# Mutating a nanobody against a YjzC family protein

The target is a bacterial YjzC family protein: MTTATTVGARRKTGETCPVSGRWRFDGYLDGSSSPPPRPEEKEIPLSKGETFPPIRSSGKACWWKLVQRI

The starting nanobody, numbered sequentially along its chain, is: EVQLVESGGGLVQAGGSLRLFCAASGFTISNYNMAWLRQAPGKRREWVAYISHIGNANYADSVRDRFTISRDNAKNTVSLQMNSLKPEDTAIYFCAAISPDSSSYINSRGDAEHWGQGTQVTVSS

The predicted pose of the binder on its target:
């Protein structure tokens, strides 16, 4: 049985990346919309085994959503 | 000359505590996000604690609730309090200064403006 990570899966700042891919900002953990991430911060490439970062400009923890496997 | 110098590493028993220090010279840390990363033998470098230029702290899940990152902009230092240490925490710990304006993420090569040389932490069972 495979529980593979699929496009649309969400992970949060501090978790280990389960699959290499491009991951898109999907909201701050605190539920706020402010400050908005800069355009270049909204999507990151992250490799399997790396740790999901916060948004750099705000320093705030956030959800990341898988948009494309690499 | 720009430098980050880590100190406070050493040998400690499992369950013990250590406090790491990172002193910056040649620049001020106030406008930088600061991070501690670690690299265990045979593993990739990974961030474990991150404190933004405005003071927001973030932790990798593997160290959450055991490690605390702090910054002191007046002293130009960053510290990492490490409690309840486990053998898997054994690694070289690096201090890094990261521009909040950079588009790179902190685990990538070249993603920090300044890096320290590292300090060894060894946790025996």
């Amino acid at each position: 049985m495979t529980t593979a990570t699929t496009v649309g899966a969400r992970r949060k700042t501090g978790e280990t990346c389960p699959v290499s891919g491009r991951w898109r900002f999907d909201g701050y953990l605190d539920g706020s919309s402010s400050p908005p991430p800069r355009p270049e911060e909204k999507e990151i490439p992250l490799s399997k085994g790396e740790t999901f970062p916060p948004i750099r400009s705000s320093g705030k923890a956030c959800w990341w959503k898988l948009v494309q496997r690499i | 000359e720009v430098q980050l110098v880590e100190s406070g590493g050493g040998l400690v028993q499992a369950g013990g505590s250590l406090r790491l220090f990172c002193a910056a010279s040649g620049f001020t840390i106030s406008n930088y996000n600061m991070a501690w990363l670690r690299q265990a033998p045979g593993k990739r470098r990974e961030w474990v604690a991150y404190i933004s230029h405005i003071g927001n702290a973030n932790y990798a899940d593997s160290v959450r609730d055991r490690f605390t990152i702090s910054r002191d902009n007046a002293k130009n230092t960053v510290s990492l309090q490490m409690n309840s240490l486990k053998p898997e925490d054994t690694a070289i710990y690096f201090c890094a200064a990261i521009s909040p304006d950079s588009s790179s993420y902190i685990n990538s090569r070249g993603d920090a403006e300044h890096w320290g040389q590292g300090t060894q932490v060894t946790v025996s069972s």

Every structure and every effect on binding described here is computed rather than measured.

## Asparagine 33 to lysine, asparagine 107 to glutamine

Would these mutations cost the binder its grip? Yes, its predicted grip loosens greatly.

Asn33 in CDR1 hydrogen-bonds to the backbone of target Arg56, while Asn107 in CDR3 grazes target Glu50. The variant cannot be placed reliably. Lysine may repel the arginine, though neither mutation is tested alone.

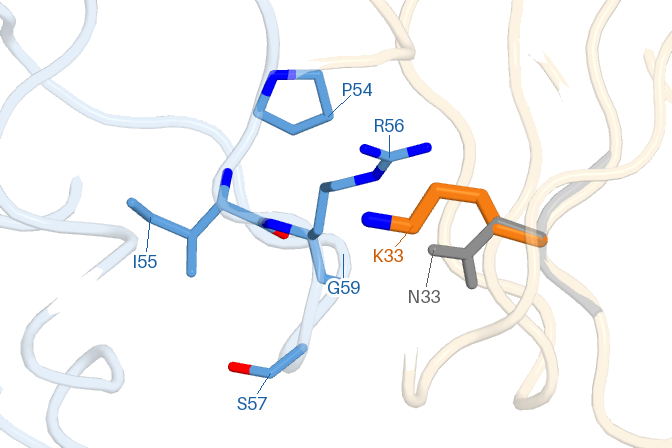
Asparagine 33 to lysine, overlaid on the earlier pose near target Arg56, with the old side chain gray, the new orange and target residues blue. Throughout, dashed lines are the polar contacts of just the one model drawn; a bond that most other predictions lack is treated as absent in the text.

## Isoleucine 98 to alanine, serine 104 to glycine

What does trimming these CDR3 side chains do to affinity? It raises predicted affinity, and both mutations carry forward.

Ala98 gives up most of isoleucine's packing against target Arg56, while Gly104 keeps its backbone bond there. The binder's Ser102 and Ser103 gain backbone bonds to that arginine, and Tyr105 meets target Pro53. Together, the smaller residues may let the loop settle closer.

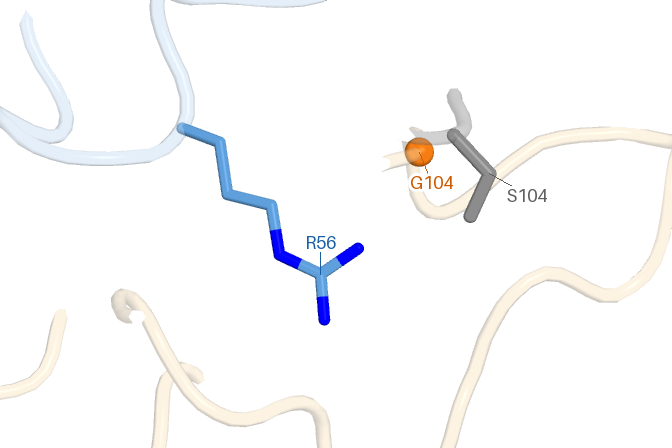
Serine 104 to glycine beside target Arg56.

## Serine 99 to glycine, tyrosine 105 to threonine

Does this CDR3 variant bind more tightly than the best design so far? No, predicted binding is weaker.

Position 99 loses its backbone bond to target Arg56. Tyr105 reaches target Ile44, Pro53 and the Glu41 backbone, whereas the shorter threonine retains only Pro53. The salt bridge from binder Glu113 to target Arg56 also disappears.

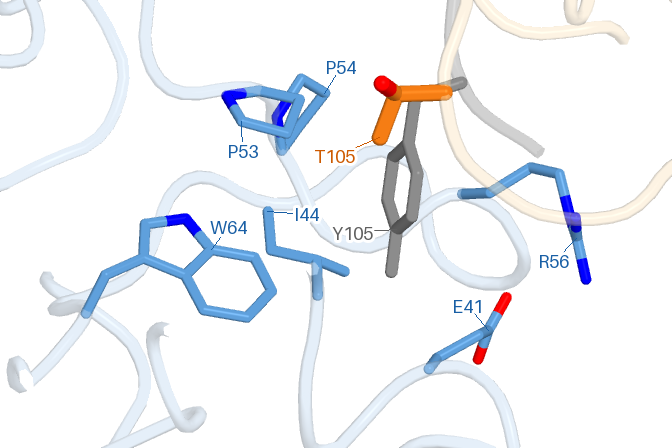
Tyrosine 105 to threonine near target Glu41, Ile44 and Pro53.

## Proline 100 to glutamate, glycine 104 to glutamate

Would these CDR3 glutamates loosen the binder's hold? Yes, the modelled hold weakens.

Glu104 keeps the backbone bond to target Arg56, but Glu100 loses proline's backbone bond to target Arg38. Binder Asp101 also loses its salt bridge there. Added negative charge apparently cannot make up for a disturbed loop, even near arginines.

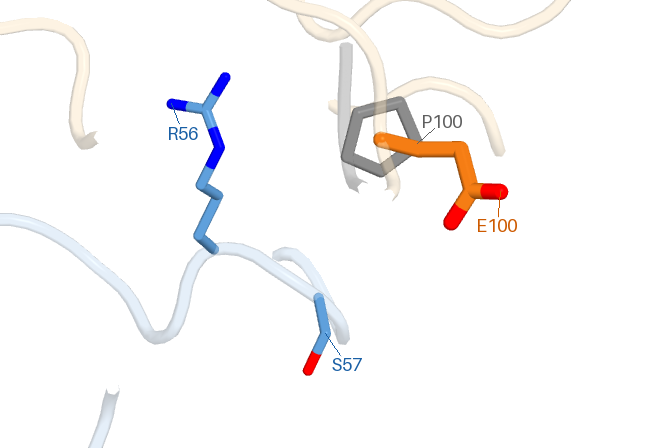
Proline 100 to glutamate near target Arg56 and Ser57.

## Asparagine 58 to valine, asparagine 107 to histidine

How does affinity respond to this pair? It is predicted to hold steady, and neither mutation is kept.

In CDR2, Val58 still lies against target Pro54 but trades Thr13 and a hydrogen bond to Gly59 for contact with Ala61. His107 adds a hydrogen bond to target Glu50. The gains and losses may cancel.

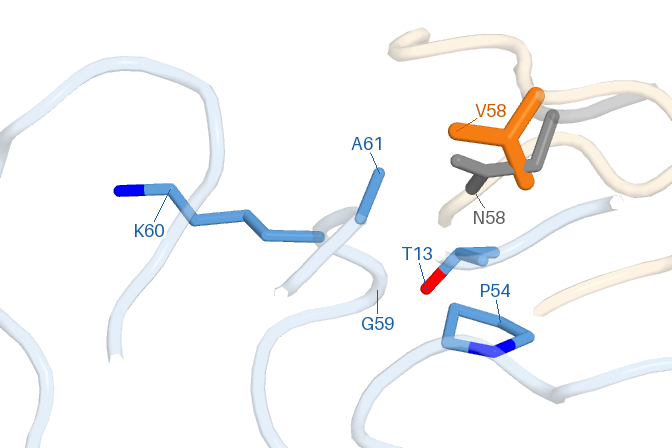
Asparagine 58 to valine among target Thr13, Pro54, Gly59 and Ala61.

## Asparagine 56 to tyrosine

Does a ring at this CDR2 position tighten binding? No, computed binding is essentially unchanged, so asparagine stays.

Tyrosine exchanges a hydrogen bond to the backbone of target Ser58 for packing against target Gly59 and Lys60, seemingly an even trade.

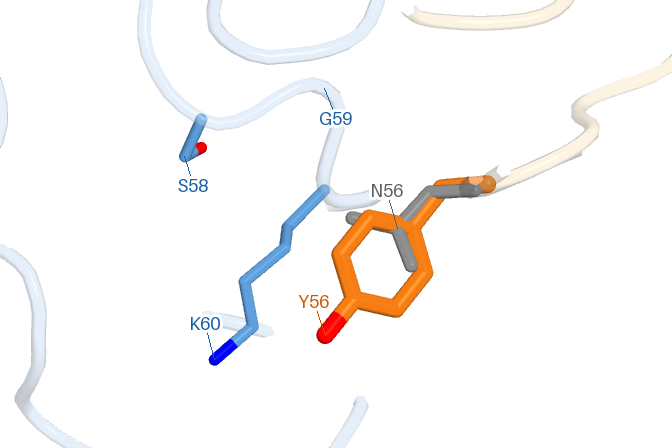
Asparagine 56 to tyrosine beside target Ser58, Gly59 and Lys60.

## Tyrosine 59 to glutamine, tyrosine 105 to isoleucine

Would the binder lose grip without these tyrosines? Yes, its grip is expected to loosen.

Position 59 in CDR2 only brushes target Gly14 either way. Ile105 preserves packing with target Ile44 and Pro53 but loses the hydrogen bond to Glu41, suggesting that hydrophobic contact alone does not replace tyrosine.

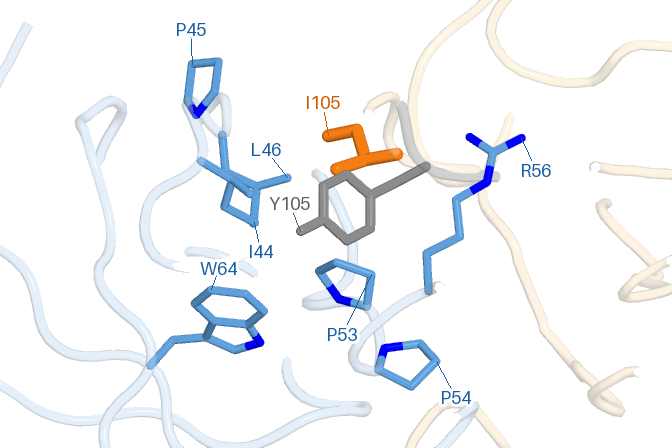
Tyrosine 105 to isoleucine near target Ile44 and Pro53.

## Glycine 104 to tyrosine

What does this single CDR3 mutation do to affinity? It lowers predicted affinity.

Binder positions 104 and 99 both lose backbone bonds to target Arg56, and framework Trp47 slips off target Pro54. The loop probably needs glycine's small size or its freedom to bend.

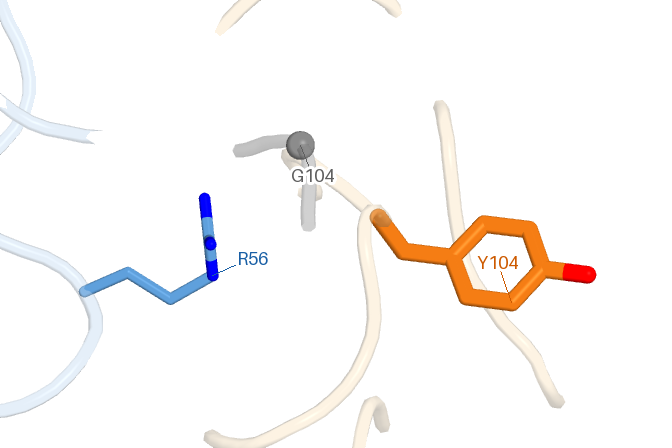
Glycine 104 to tyrosine beside target Arg56.

## Serine 103 to proline

Does proline here give tighter binding than the best design so far? Yes, modelled binding tightens, and the mutation is kept.

Both residues make a backbone bond to target Arg56, so contacts do not explain the gain. Proline restricts the backbone and may hold CDR3 in a suitable shape.

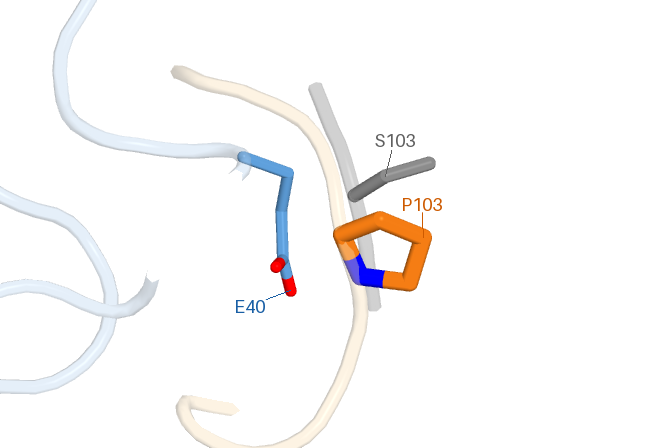
Serine 103 to proline near target Glu40.

## Asparagine 33 to phenylalanine, alanine 98 to leucine

Would these larger side chains weaken the grip? Yes, the predicted grip loosens.

Phe33 rests against target Arg56 and Ser57 but lacks asparagine's hydrogen bond. Leu98, like alanine, hardly contacts that arginine, and binder Asp111 loses its backbone bond to it. Bulk seems a poor substitute for polar contacts here.

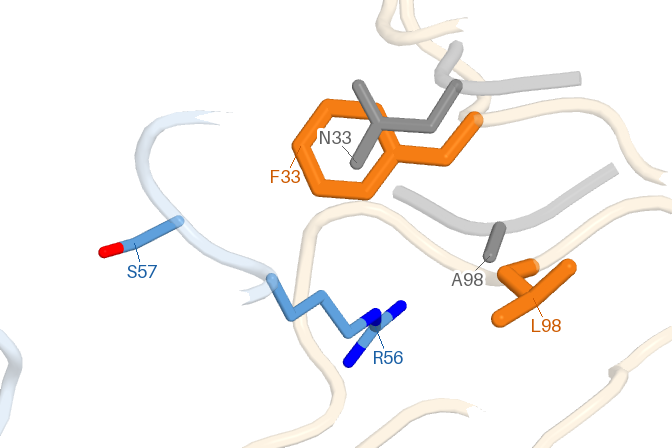
Asparagine 33 to phenylalanine and alanine 98 to leucine near target Arg56 and Ser57.

## Isoleucine 54 to valine

What does shortening this CDR2 residue do to affinity? Nothing meaningful is predicted, and isoleucine stays.

Neither side chain contacts the target consistently, which probably explains why the missing methyl group goes unnoticed.

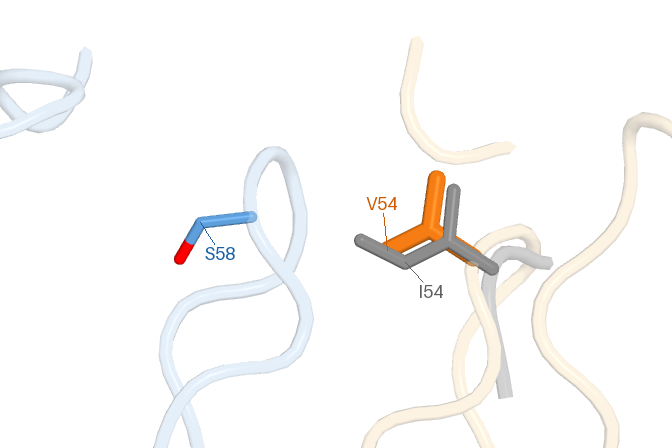
Isoleucine 54 to valine, shown with target Ser58.

## Asparagine 56 to tyrosine, alanine 57 to threonine

Does this CDR2 variant bind more tightly? Yes, predicted binding improves, and both mutations carry forward.

Asn56 by now only skims the target, whereas Tyr56 leans against target Lys60. Position 57 makes no lasting contact before or after. Tyrosine alone makes little difference in the earlier step, so the gain may depend on Thr57 or on the Pro103 now present.

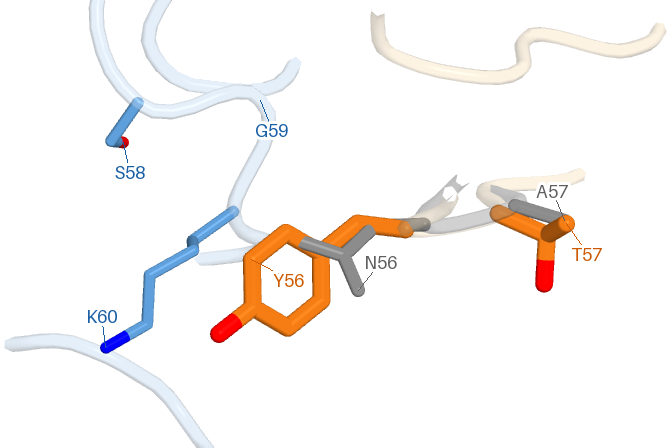
Asparagine 56 to tyrosine and alanine 57 to threonine near target Ser58, Gly59 and Lys60.

## Alanine 98 to threonine

Would threonine here loosen the binder's hold? Yes, the computed hold weakens.

Thr98 makes more contact with target Arg56 than alanine does, but binder Pro100 loses its backbone bond to target Arg38. As with isoleucine and leucine, the extra volume may displace CDR3.

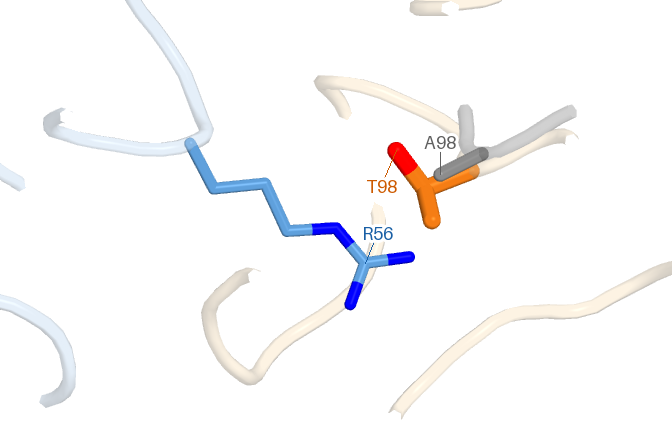
Alanine 98 to threonine beside target Arg56.

## Glycine 104 to arginine, serine 108 to histidine

What happens to affinity with these CDR3 mutations? It is predicted to fall.

Arg104 makes a backbone bond to target Arg56, which glycine now only grazes, but binder Ser102 and Pro103 lose theirs. His108 also forfeits serine's backbone and side-chain bonds to target Glu50. Either larger residue could be crowding the loop.

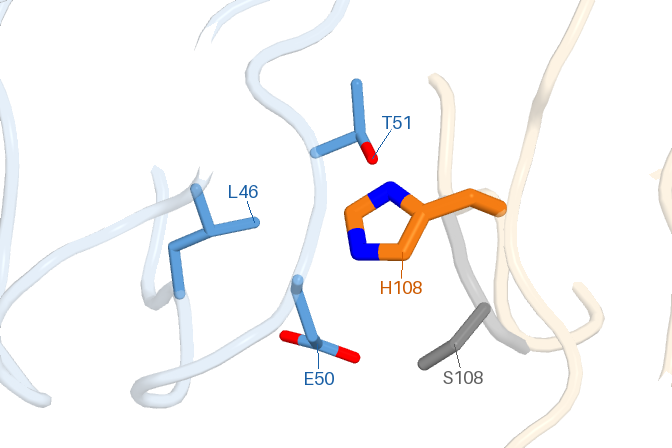
Serine 108 to histidine near target Leu46, Glu50 and Thr51.

## Arginine 109 to proline, glutamate 113 to aspartate

Is binding tighter with this CDR3 pair? No, modelled binding is far weaker.

Aspartate keeps the charge but seems too short to keep glutamate's salt bridge with target Arg56. Position 109 has no stable target contact, yet proline may distort the loop, since neighbouring Ser108 loses a hydrogen bond to target Glu50.

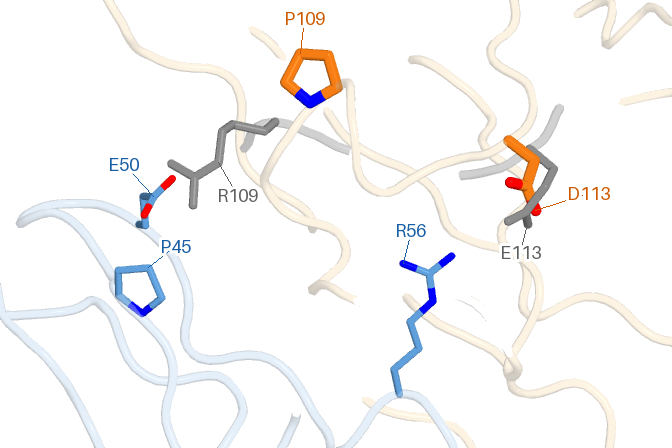
Arginine 109 to proline and glutamate 113 to aspartate with target Pro45, Glu50 and Arg56.

## Serine 52 to lysine, serine 99 to glycine

Would replacing these serines cost grip? Yes, the predicted loss is large.

Ser52 in CDR2 lightly touches target Gly59, and the Ser99 backbone bonds to target Arg56. No dependable arrangement emerges for the variant. Lysine may not fit, although Gly99 also appears in an earlier setback.

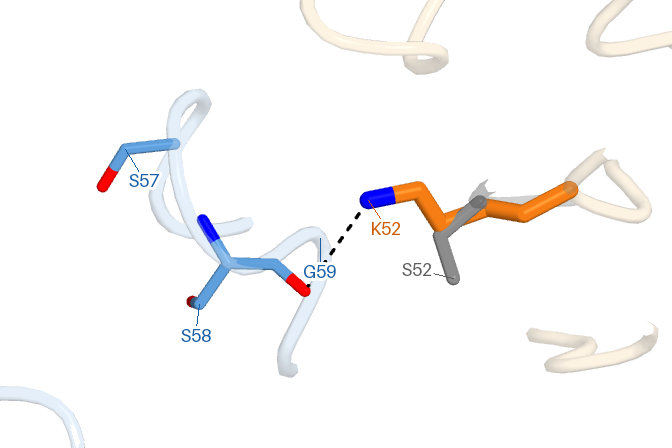
Serine 52 to lysine near target Ser57, Ser58 and Gly59.

## Aspartate 111 to glycine

What does removing this CDR3 charge do to affinity? Computed affinity holds steady, and aspartate stays.

The bond to target Arg56 uses the binder's backbone, which glycine also supplies. Elsewhere, Gly104 gains a bond to that arginine while Ser108 loses one to target Glu50.

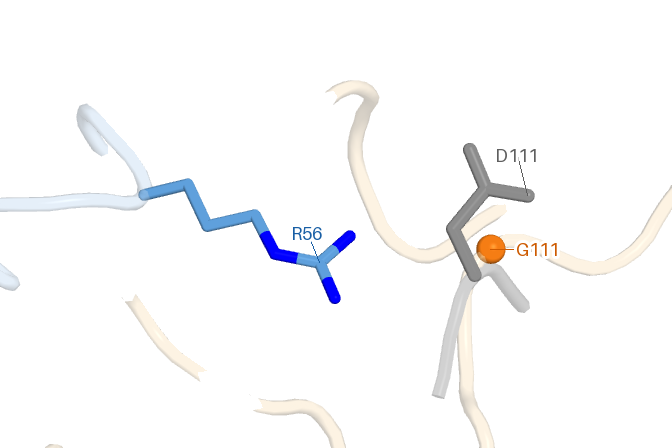
Aspartate 111 to glycine beside target Arg56.

## Serine 52 to glutamate, tyrosine 56 to glutamate

Does a more acidic CDR2 bind more tightly? No, binding is expected to be much weaker.

The mutations remove the ring resting on target Lys60 and enlarge the residue beside target Gly59, and the variant's placement is uncertain. Both charges at position 52 accompany large losses, hinting at limited room, though neither is tested alone.

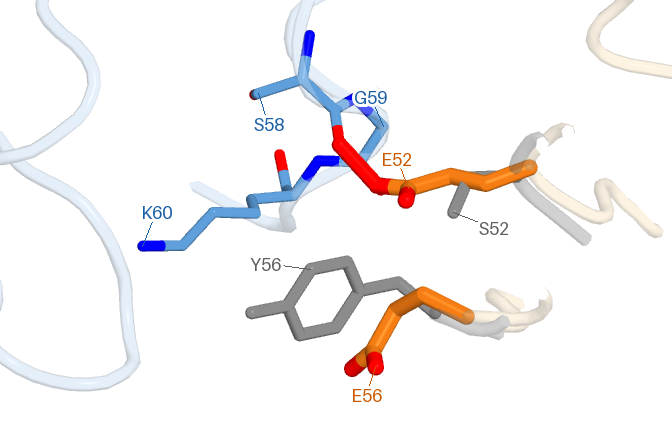
Serine 52 to glutamate and tyrosine 56 to glutamate near target Ser58, Gly59 and Lys60.

## The resulting design

The best design overall is: EVQLVESGGGLVQAGGSLRLFCAASGFTISNYNMAWLRQAPGKRREWVAYISHIGYTNYADSVRDRFTISRDNAKNTVSLQMNSLKPEDTAIYFCAAASPDSPGYINSRGDAEHWGQGTQVTVSS

It carries Tyr56, Thr57, Ala98, Pro103 and Gly104. Its interface is modelled with confidence, and its predicted binding is far better than the starting nanobody's.

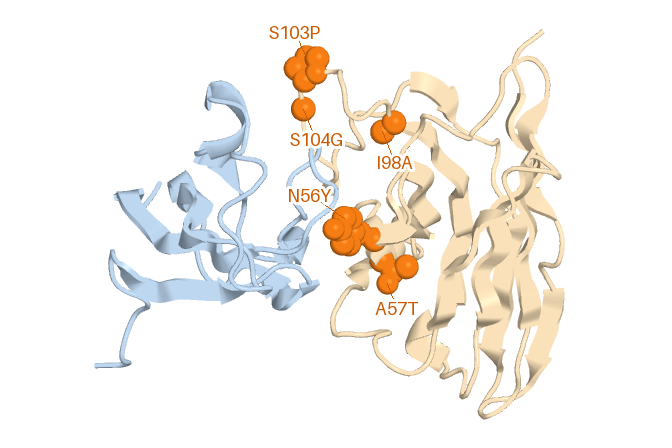
The final complex, with the target pale blue, the binder pale orange and the mutated side chains as orange spheres.

## What this target wants

The predictions favor a binder that surrounds target Arg56 with CDR3 backbone hydrogen bonds, supported by Asn33 and a salt bridge from Glu113. That loop does best with a small alanine at 98, proline at 103 and glycine at 104.

They also favor keeping the aromatic contacts: framework Trp47 across target Thr51 to Pro54, Tyr50 on target Pro54, Tyr105 on target Ile44 and Pro53, and Tyr56, accompanied by Thr57, on target Lys60. Binder Pro100 and Ser108 add hydrogen bonds to target Arg38 and Glu50 respectively.

The clearest thing to avoid is extra bulk at binder positions 98 and 104. Less directly, paired mutations argue against long charged residues at 52, glycine at 99, a shorter acid at 113, and replacing Asn33 or Tyr105.